The starting design is a 74-residue minibinder against YabP, a sporulation protein from Eubacteriales. It meets the target with its third strand, its helix and a short loop.

Target sequence: MPQDKLNQMISHHLILQNREKLSVSGVEDVENFDDREIVIVTSHGKLTVTGSGLHMGRLSLDEGELAIEGIVDTLEYSADHDRRGFLSRLFG

Starting binder: QSSDSGEITVVVRHNGYIFTLIWERDGSEVEFRRLSASGPATKADEAQAYILALRYIRRNLRRGEPLTYLEVEQ

Here is the predicted structure of the unmutated complex.
Amino acid sequence: MPQDKLNQMISHHLILQNREKLSVSGVEDVENFDDREIVIVTSHGKLTVTGSGLHMGRLSLDEGELAIEGIVDTLEYSADHDRRGFLSRLFG
Amino acid sequence: QSSDSGEITVVVRHNGYIFTLIWERDGSEVEFRRLSASGPATKADEAQAYILALRYIRRNLRRGEPLTYLEVEQ
Repeated sequence: MPQDKLNQMISHHLILQNREKLSVSGVEDVENFDDREIVIVTSHGKLTVTGSGLHMGRLSLDEGELAIEGIVDTLEYSADHDRRGFLSRLFG
Repeated sequence: QSSDSGEITVVVRHNGYIFTLIWERDGSEVEFRRLSASGPATKADEAQAYILALRYIRRNLRRGEPLTYLEVEQ
């Protein structure tokens, strides 16, 4: 059912509380992190989180939901959507 | 007693070191607890070991099935 596959596309949202706790849904992968930057591949693009004291917390694998703790300074999406599909084919 | 909760140990060989990462699992949720390294690895090496461990947990975690130990291929 082609429409069922389209209707099952993973949604993505961010919930940021007090700039100290960020919940990210639709997480497909984590490409890089340290205490100042976390790079997350989401269902709706690559998200770069910057800040200080950043730490990854609980991850729900069923929902692809990742908790990030620390002080969040910026949230930025990359425009390079085609690169993700290309790499997935090479490595998949 | 619960097959889908408890501790997961992941051993990662990366950049000449052996990392042991301890994770807690509750059903489909996991949370990293601690990492130890076989030597004076950098923070970047520790981050890479964490990422590799997480990817393997995601690939191997099955609902209702135990997962207590993984070795990550280099």

The binder's strand runs along a target strand, with backbone hydrogen bonds from binder V30 to target L59 and from binder S28, in the preceding loop, to target L61. Binder E29 and E31 form salt bridges with target R58. The helix lies across the target's hydrophobic F33, M56, V30, L59 and L61, while its arginines reach target E28, D29 and D62.

Every structure and every change in binding described here is a computer prediction, with no laboratory measurement behind it. Each round edits the best binder so far, called the template.

Round 1 makes the helix edit L54->V, which is predicted to weaken binding sharply. The leucine rests against target L59, and with valine the binder has no reliable placement on the target. Valine is shorter and branches right beside the backbone, so it probably reaches less far and suits the helix less well.

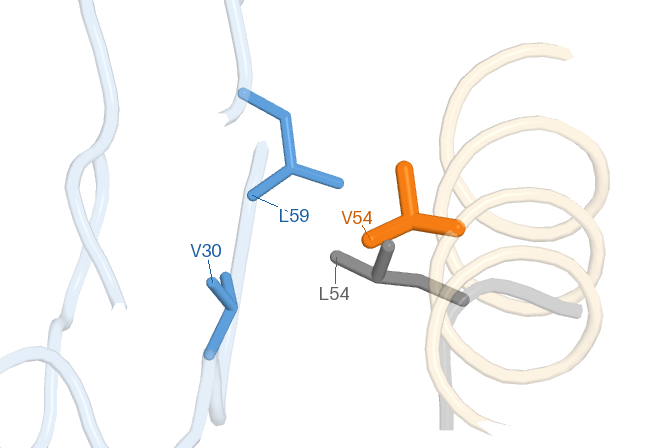
Binder edit L54->V near target V30 and L59, with the old side chain in gray, the new one in orange and target residues in blue. Dashes in these pictures mark polar contacts in a single prediction; the text goes by what most predictions agree on, which may be fewer bonds.

Round 2 pairs S28->K in the loop with E29->Y on the strand, and predicted binding is reduced. The lysine keeps the backbone bond to target L61 but trades serine's hydrogen bond to target D62 for a salt bridge with target E63. The tyrosine still lies against target R58 and S60, without the charge for a salt bridge. Either lost polar contact could be responsible.

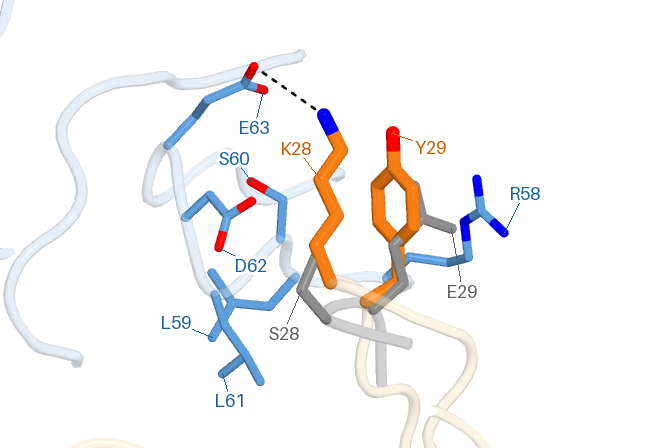
Binder edits S28->K and E29->Y beside target residues R58 through E63.

In round 3, the helix edit R58->I is expected to hurt badly. The binder's arginine leans on target E28 and hydrogen bonds to its backbone, whereas the isoleucine variant finds no convincing way to dock. A short hydrocarbon side chain cannot donate that bond, which may remove an anchor for the helix.

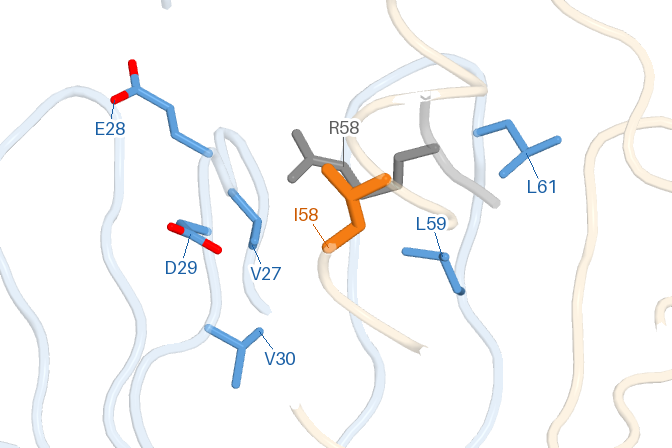
Binder edit R58->I with target V27 through V30, L59 and L61.

Round 4 tries V30->D on the binder's strand, and predicted binding falls steeply. The valine touches target L59 and bonds to it backbone to backbone. With aspartate the binder shifts, position 30 meets target L61 instead, and binder S28 loses its hold on target L61 and D62. New contacts from binder W23, K43 and A44 do not compensate. The likely trouble is a charge placed among leucines.

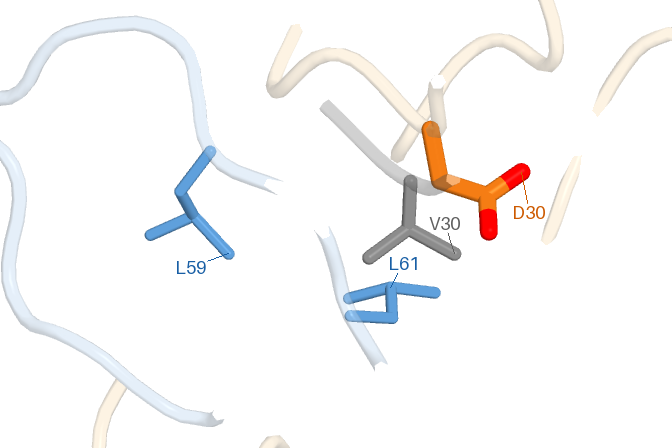
Binder edit V30->D near target L59 and L61, with the old binder laid onto the new pose.

Round 5 changes the binder's helix with L61->F, and this is predicted to strengthen binding. Both side chains contact the target's own L61, but now binder I57 settles against it too. The larger ring plausibly helps build a snugger hydrophobic cover for that leucine. The template takes on F61.

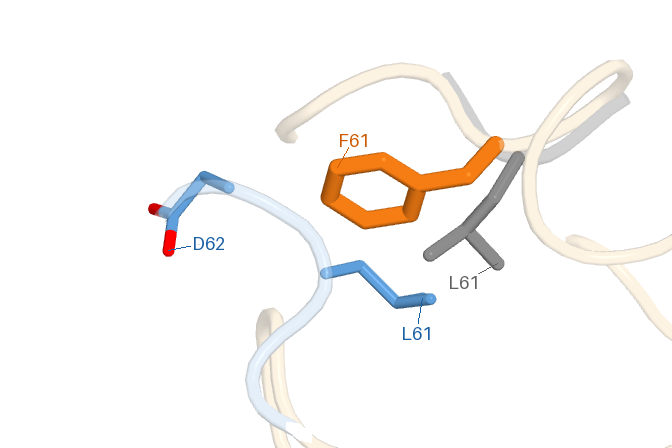
Binder edit L61->F beside target L61 and D62.

Round 6 combines E29->L with F61->R, a pair expected to hurt severely. In the template, binder E29 forms a salt bridge with target R58 and binder F61 covers target L61; the variant cannot be placed with any certainty. One edit removes a matched charge and the other puts a charge by a hydrophobic side chain, so either could be at fault.

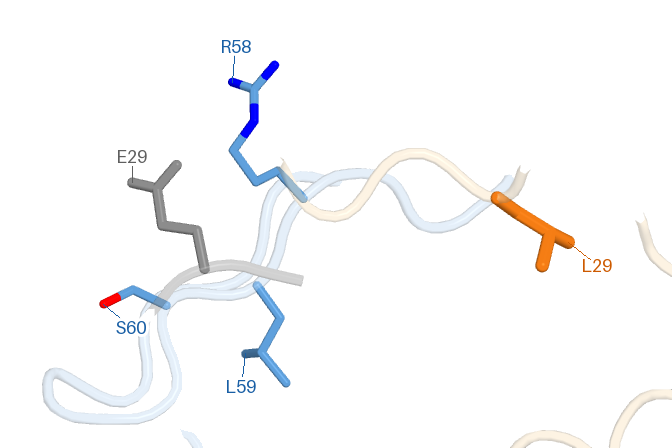
Binder edit E29->L near target R58, L59 and S60, with the variant laid onto the earlier design's pose.

With R34->S in round 7, predicted binding is essentially unchanged. This position lies farther along the strand, where neither residue makes lasting contact with the target. The salt bridge from binder R63 to target D62 disappears at no evident cost, suggesting that it contributes little. The template keeps R34.

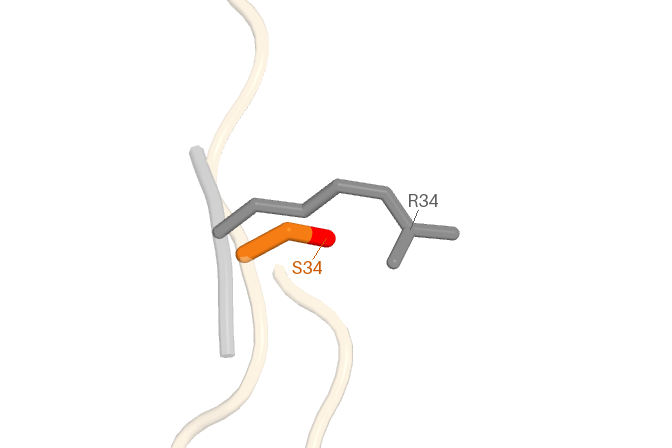
Binder edit R34->S, with no target residue close enough to draw.

Round 8 brings E29->W and I51->V, together predicted to weaken binding. Tryptophan spreads over target R58, L59 and S60 but gives up the salt bridge, and binder D26 pairs with target R58 instead. On the helix, isoleucine spans target V30, N32 and F33, while valine reaches only V30. Binder R63 also lets go of target D62. The smaller helix footprint is a plausible cause, though the edits cannot be separated here.

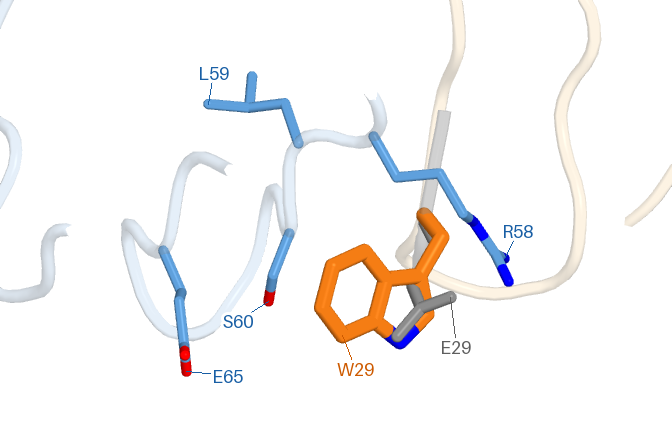
Binder edit E29->W with target R58, L59, S60 and E65.

In round 9, the helix edit Y50->H is expected to help. Histidine sits against target F33 and M56 just as tyrosine does, and elsewhere the bridge from binder R63 to target D62 drops out. These contacts do not explain the gain, although a smaller ring may simply fit more comfortably. H50 joins F61 in the template.

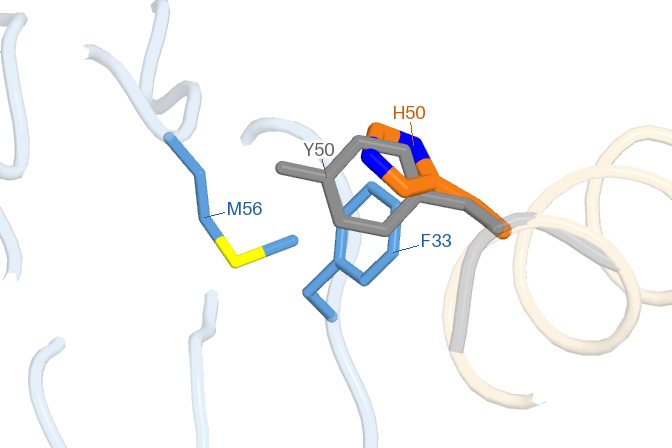
Binder edit Y50->H beside target F33 and M56.

Round 10 makes R55->K on the helix, and predicted binding is reduced. Arginine forms a salt bridge with target D29, while lysine holds no consistent contact at all. Positive charge alone seems insufficient: arginine reaches farther, and its flat guanidinium group is well shaped to meet a carboxylate.

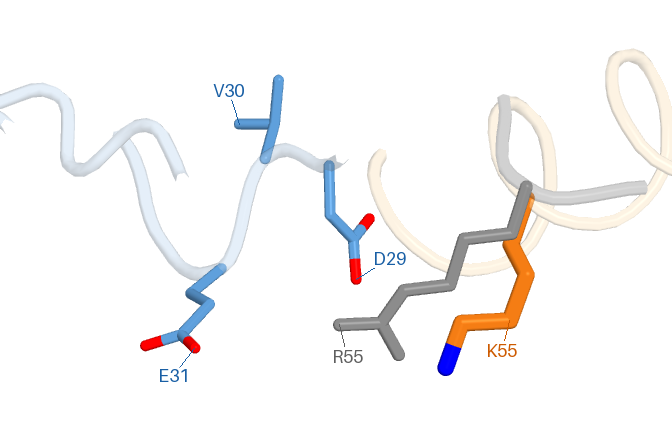
Binder edit R55->K near target D29, V30 and E31.

Round 11 puts I57->F into the helix, which is predicted to weaken binding greatly. The ring still touches target L61, as isoleucine does, but binder R58 comes away from target L59, and regaining the bridge from binder R63 to target D62 is no rescue. With binder F61 already there, another ring may crowd this corner.

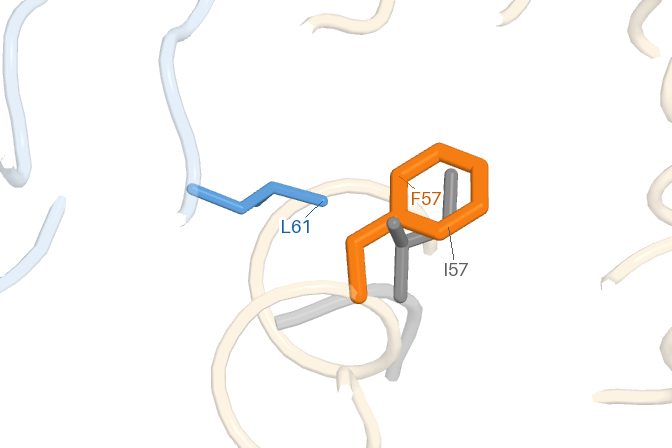
Binder edit I57->F beside target L61.

In round 12, E29->T leaves predicted binding about the same. Threonine stays against target R58 but loses the salt bridge and the contact with target S60. That bridge therefore looks dispensable here, perhaps because binder E31 pairs with the same arginine and threonine sits well in strands. The template keeps E29.

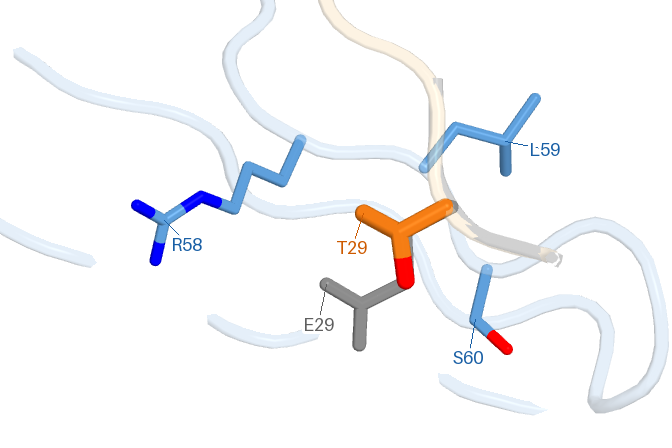
Binder edit E29->T near target R58, L59 and S60.

Round 13 applies E29->A and I51->A, and predicted binding is much reduced. Binder A29 touches only target R58, and binder E31 loses its salt bridge to that arginine while binder D26 gains one. Binder A51 merely grazes target V30, E31 and F33, in place of isoleucine's close fit. Since position 29 tolerates threonine, suspicion leans toward position 51, but neither alanine is tested alone.

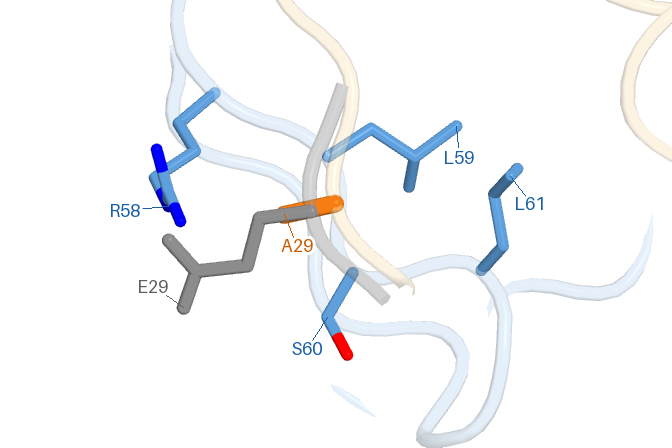
Binder edit E29->A with target R58 through L61.

Round 14 tests I51->M, an edit expected to hurt a great deal. Methionine keeps target V30 and picks up target E31, but leaves target N32 and F33. Being hydrophobic is apparently not enough, and the site seems to favor isoleucine's particular branched shape over a flexible chain.

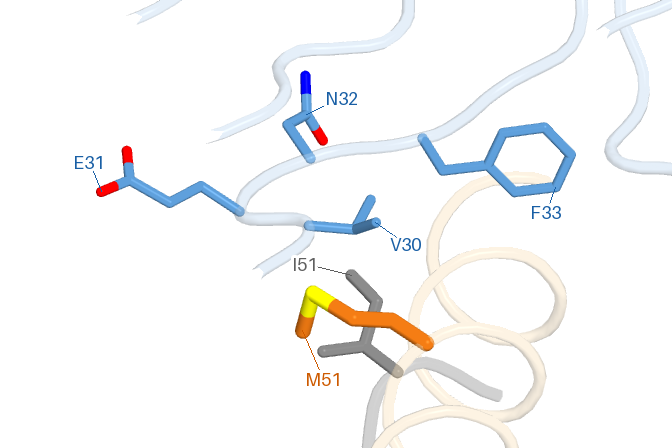
Binder edit I51->M among target V30, E31, N32 and F33.

Round 15 tries I51->Q, and predicted binding drops sharply. Glutamine turns toward target D29 and E31, hydrogen bonding to D29 and abandoning isoleucine's partners. The losses spread: binder A47 leaves target F33, binder R58 leaves target L59, and binder E31 loses its bridge to target R58. A new hydrogen bond looks like poor payment for the hydrophobic fit.

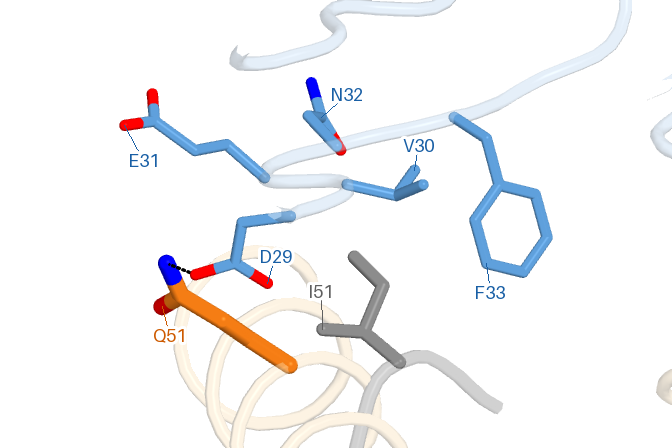
Binder edit I51->Q beside target D29 through F33.

In round 16, the strand edit V30->F is predicted to weaken binding substantially. In the current template, this valine nestles against both target L59 and L61. Phenylalanine preserves the backbone bond, but its side chain meets only L61. Binder R58 gains contact with that leucine, while binder L54 parts from target L59 and binder E31 no longer lies against target G57 and R58. The bulky ring probably wedges the surfaces apart.

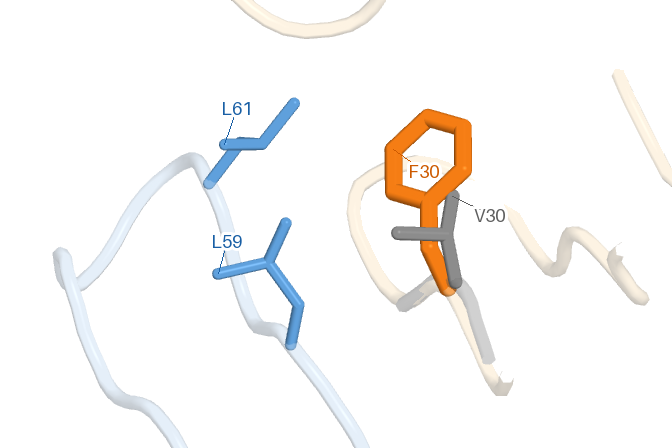
Binder edit V30->F near target L59 and L61.

Round 17 combines S28->T with L54->M, and predicted binding is improved. Threonine retains serine's backbone bond to target L61 and its hydrogen bond to target D62. Methionine moves the contact at position 54 from target L59 to target M56, perhaps helped by its long, unbranched chain. That is the more visible change, but either edit could supply the gain. Both enter the template.

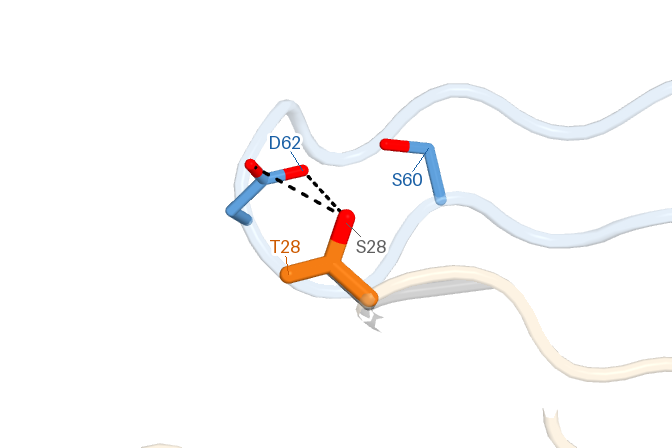
Binder edit S28->T beside target S60 and D62.

Round 18 makes V30->A, which is expected to hurt. Alanine keeps the backbone bond to target L59 and still touches target L61, but loses the side-chain contact with L59. Binder E29 also slips off target S60, while binder R63 regains target D62. A methyl group seems too small to fill the space valine occupies.

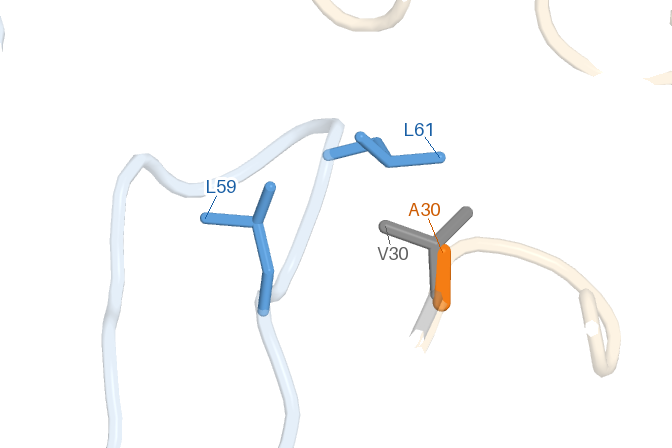
Binder edit V30->A near target L59 and L61.

In round 19, R55->Y is predicted to weaken binding severely. The salt bridge to target D29 goes, and tyrosine finds no stable partner in its place. Together with the lysine result, this suggests that the position needs both the charge and the geometry of arginine.

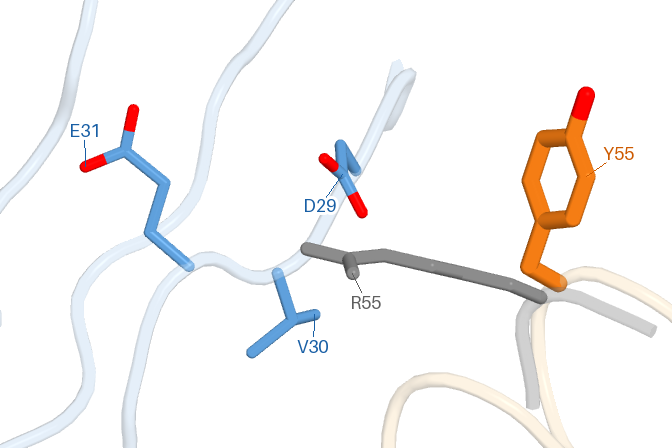
Binder edit R55->Y with target D29, V30 and E31.

The best design overall is the template from round 17, carrying S28->T, Y50->H, L54->M and L61->F. Its predicted binding is far better than the starting design's, and its interface is modelled with confidence.

Final binder: QSSDSGEITVVVRHNGYIFTLIWERDGTEVEFRRLSASGPATKADEAQAHILAMRYIRRNFRRGEPLTYLEVEQ

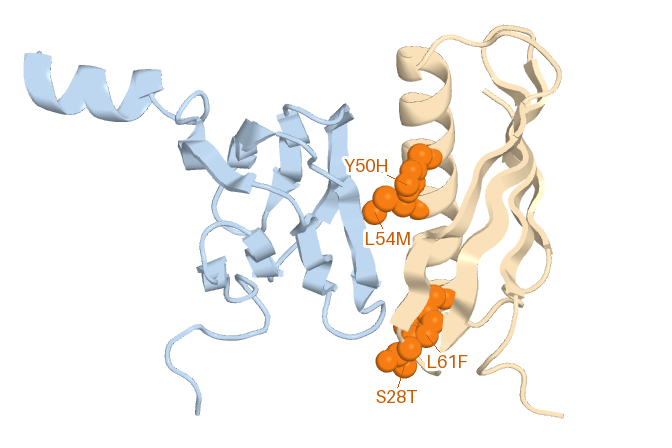
The whole final complex, with the target in pale blue, the binder in pale orange and the side chains that differ from the start as orange spheres.

For this target, the predictions favor a binder that pairs its backbone with target L59 and L61 and covers those leucines with well-sized hydrophobic side chains. Valine suits binder position 30, where charge, extra bulk and a smaller side chain all fare worse. Around target L61, the preferred arrangement is phenylalanine at binder position 61 with isoleucine, rather than another ring, at 57. A small hydroxyl side chain at 28 maintains the hydrogen bond to target D62.

Along the helix, the predictions favor isoleucine at 51, spanning target V30, N32 and F33, and histidine over tyrosine at 50, against target F33 and M56. Position 54 accommodates leucine or methionine but not valine, with methionine tested only alongside T28. Arginine is preferred at binder 55, for target D29, and at binder 58, for the backbone of target V27 and E28.

There appears to be more freedom at binder 29, which accepts threonine, at 34, which lies away from the interface, and in the salt bridge from binder R63. The edits to avoid, on these predictions, are those that add charge or polarity at binder 30 or 51, change the shape of those side chains, or replace the arginines at 55 and 58.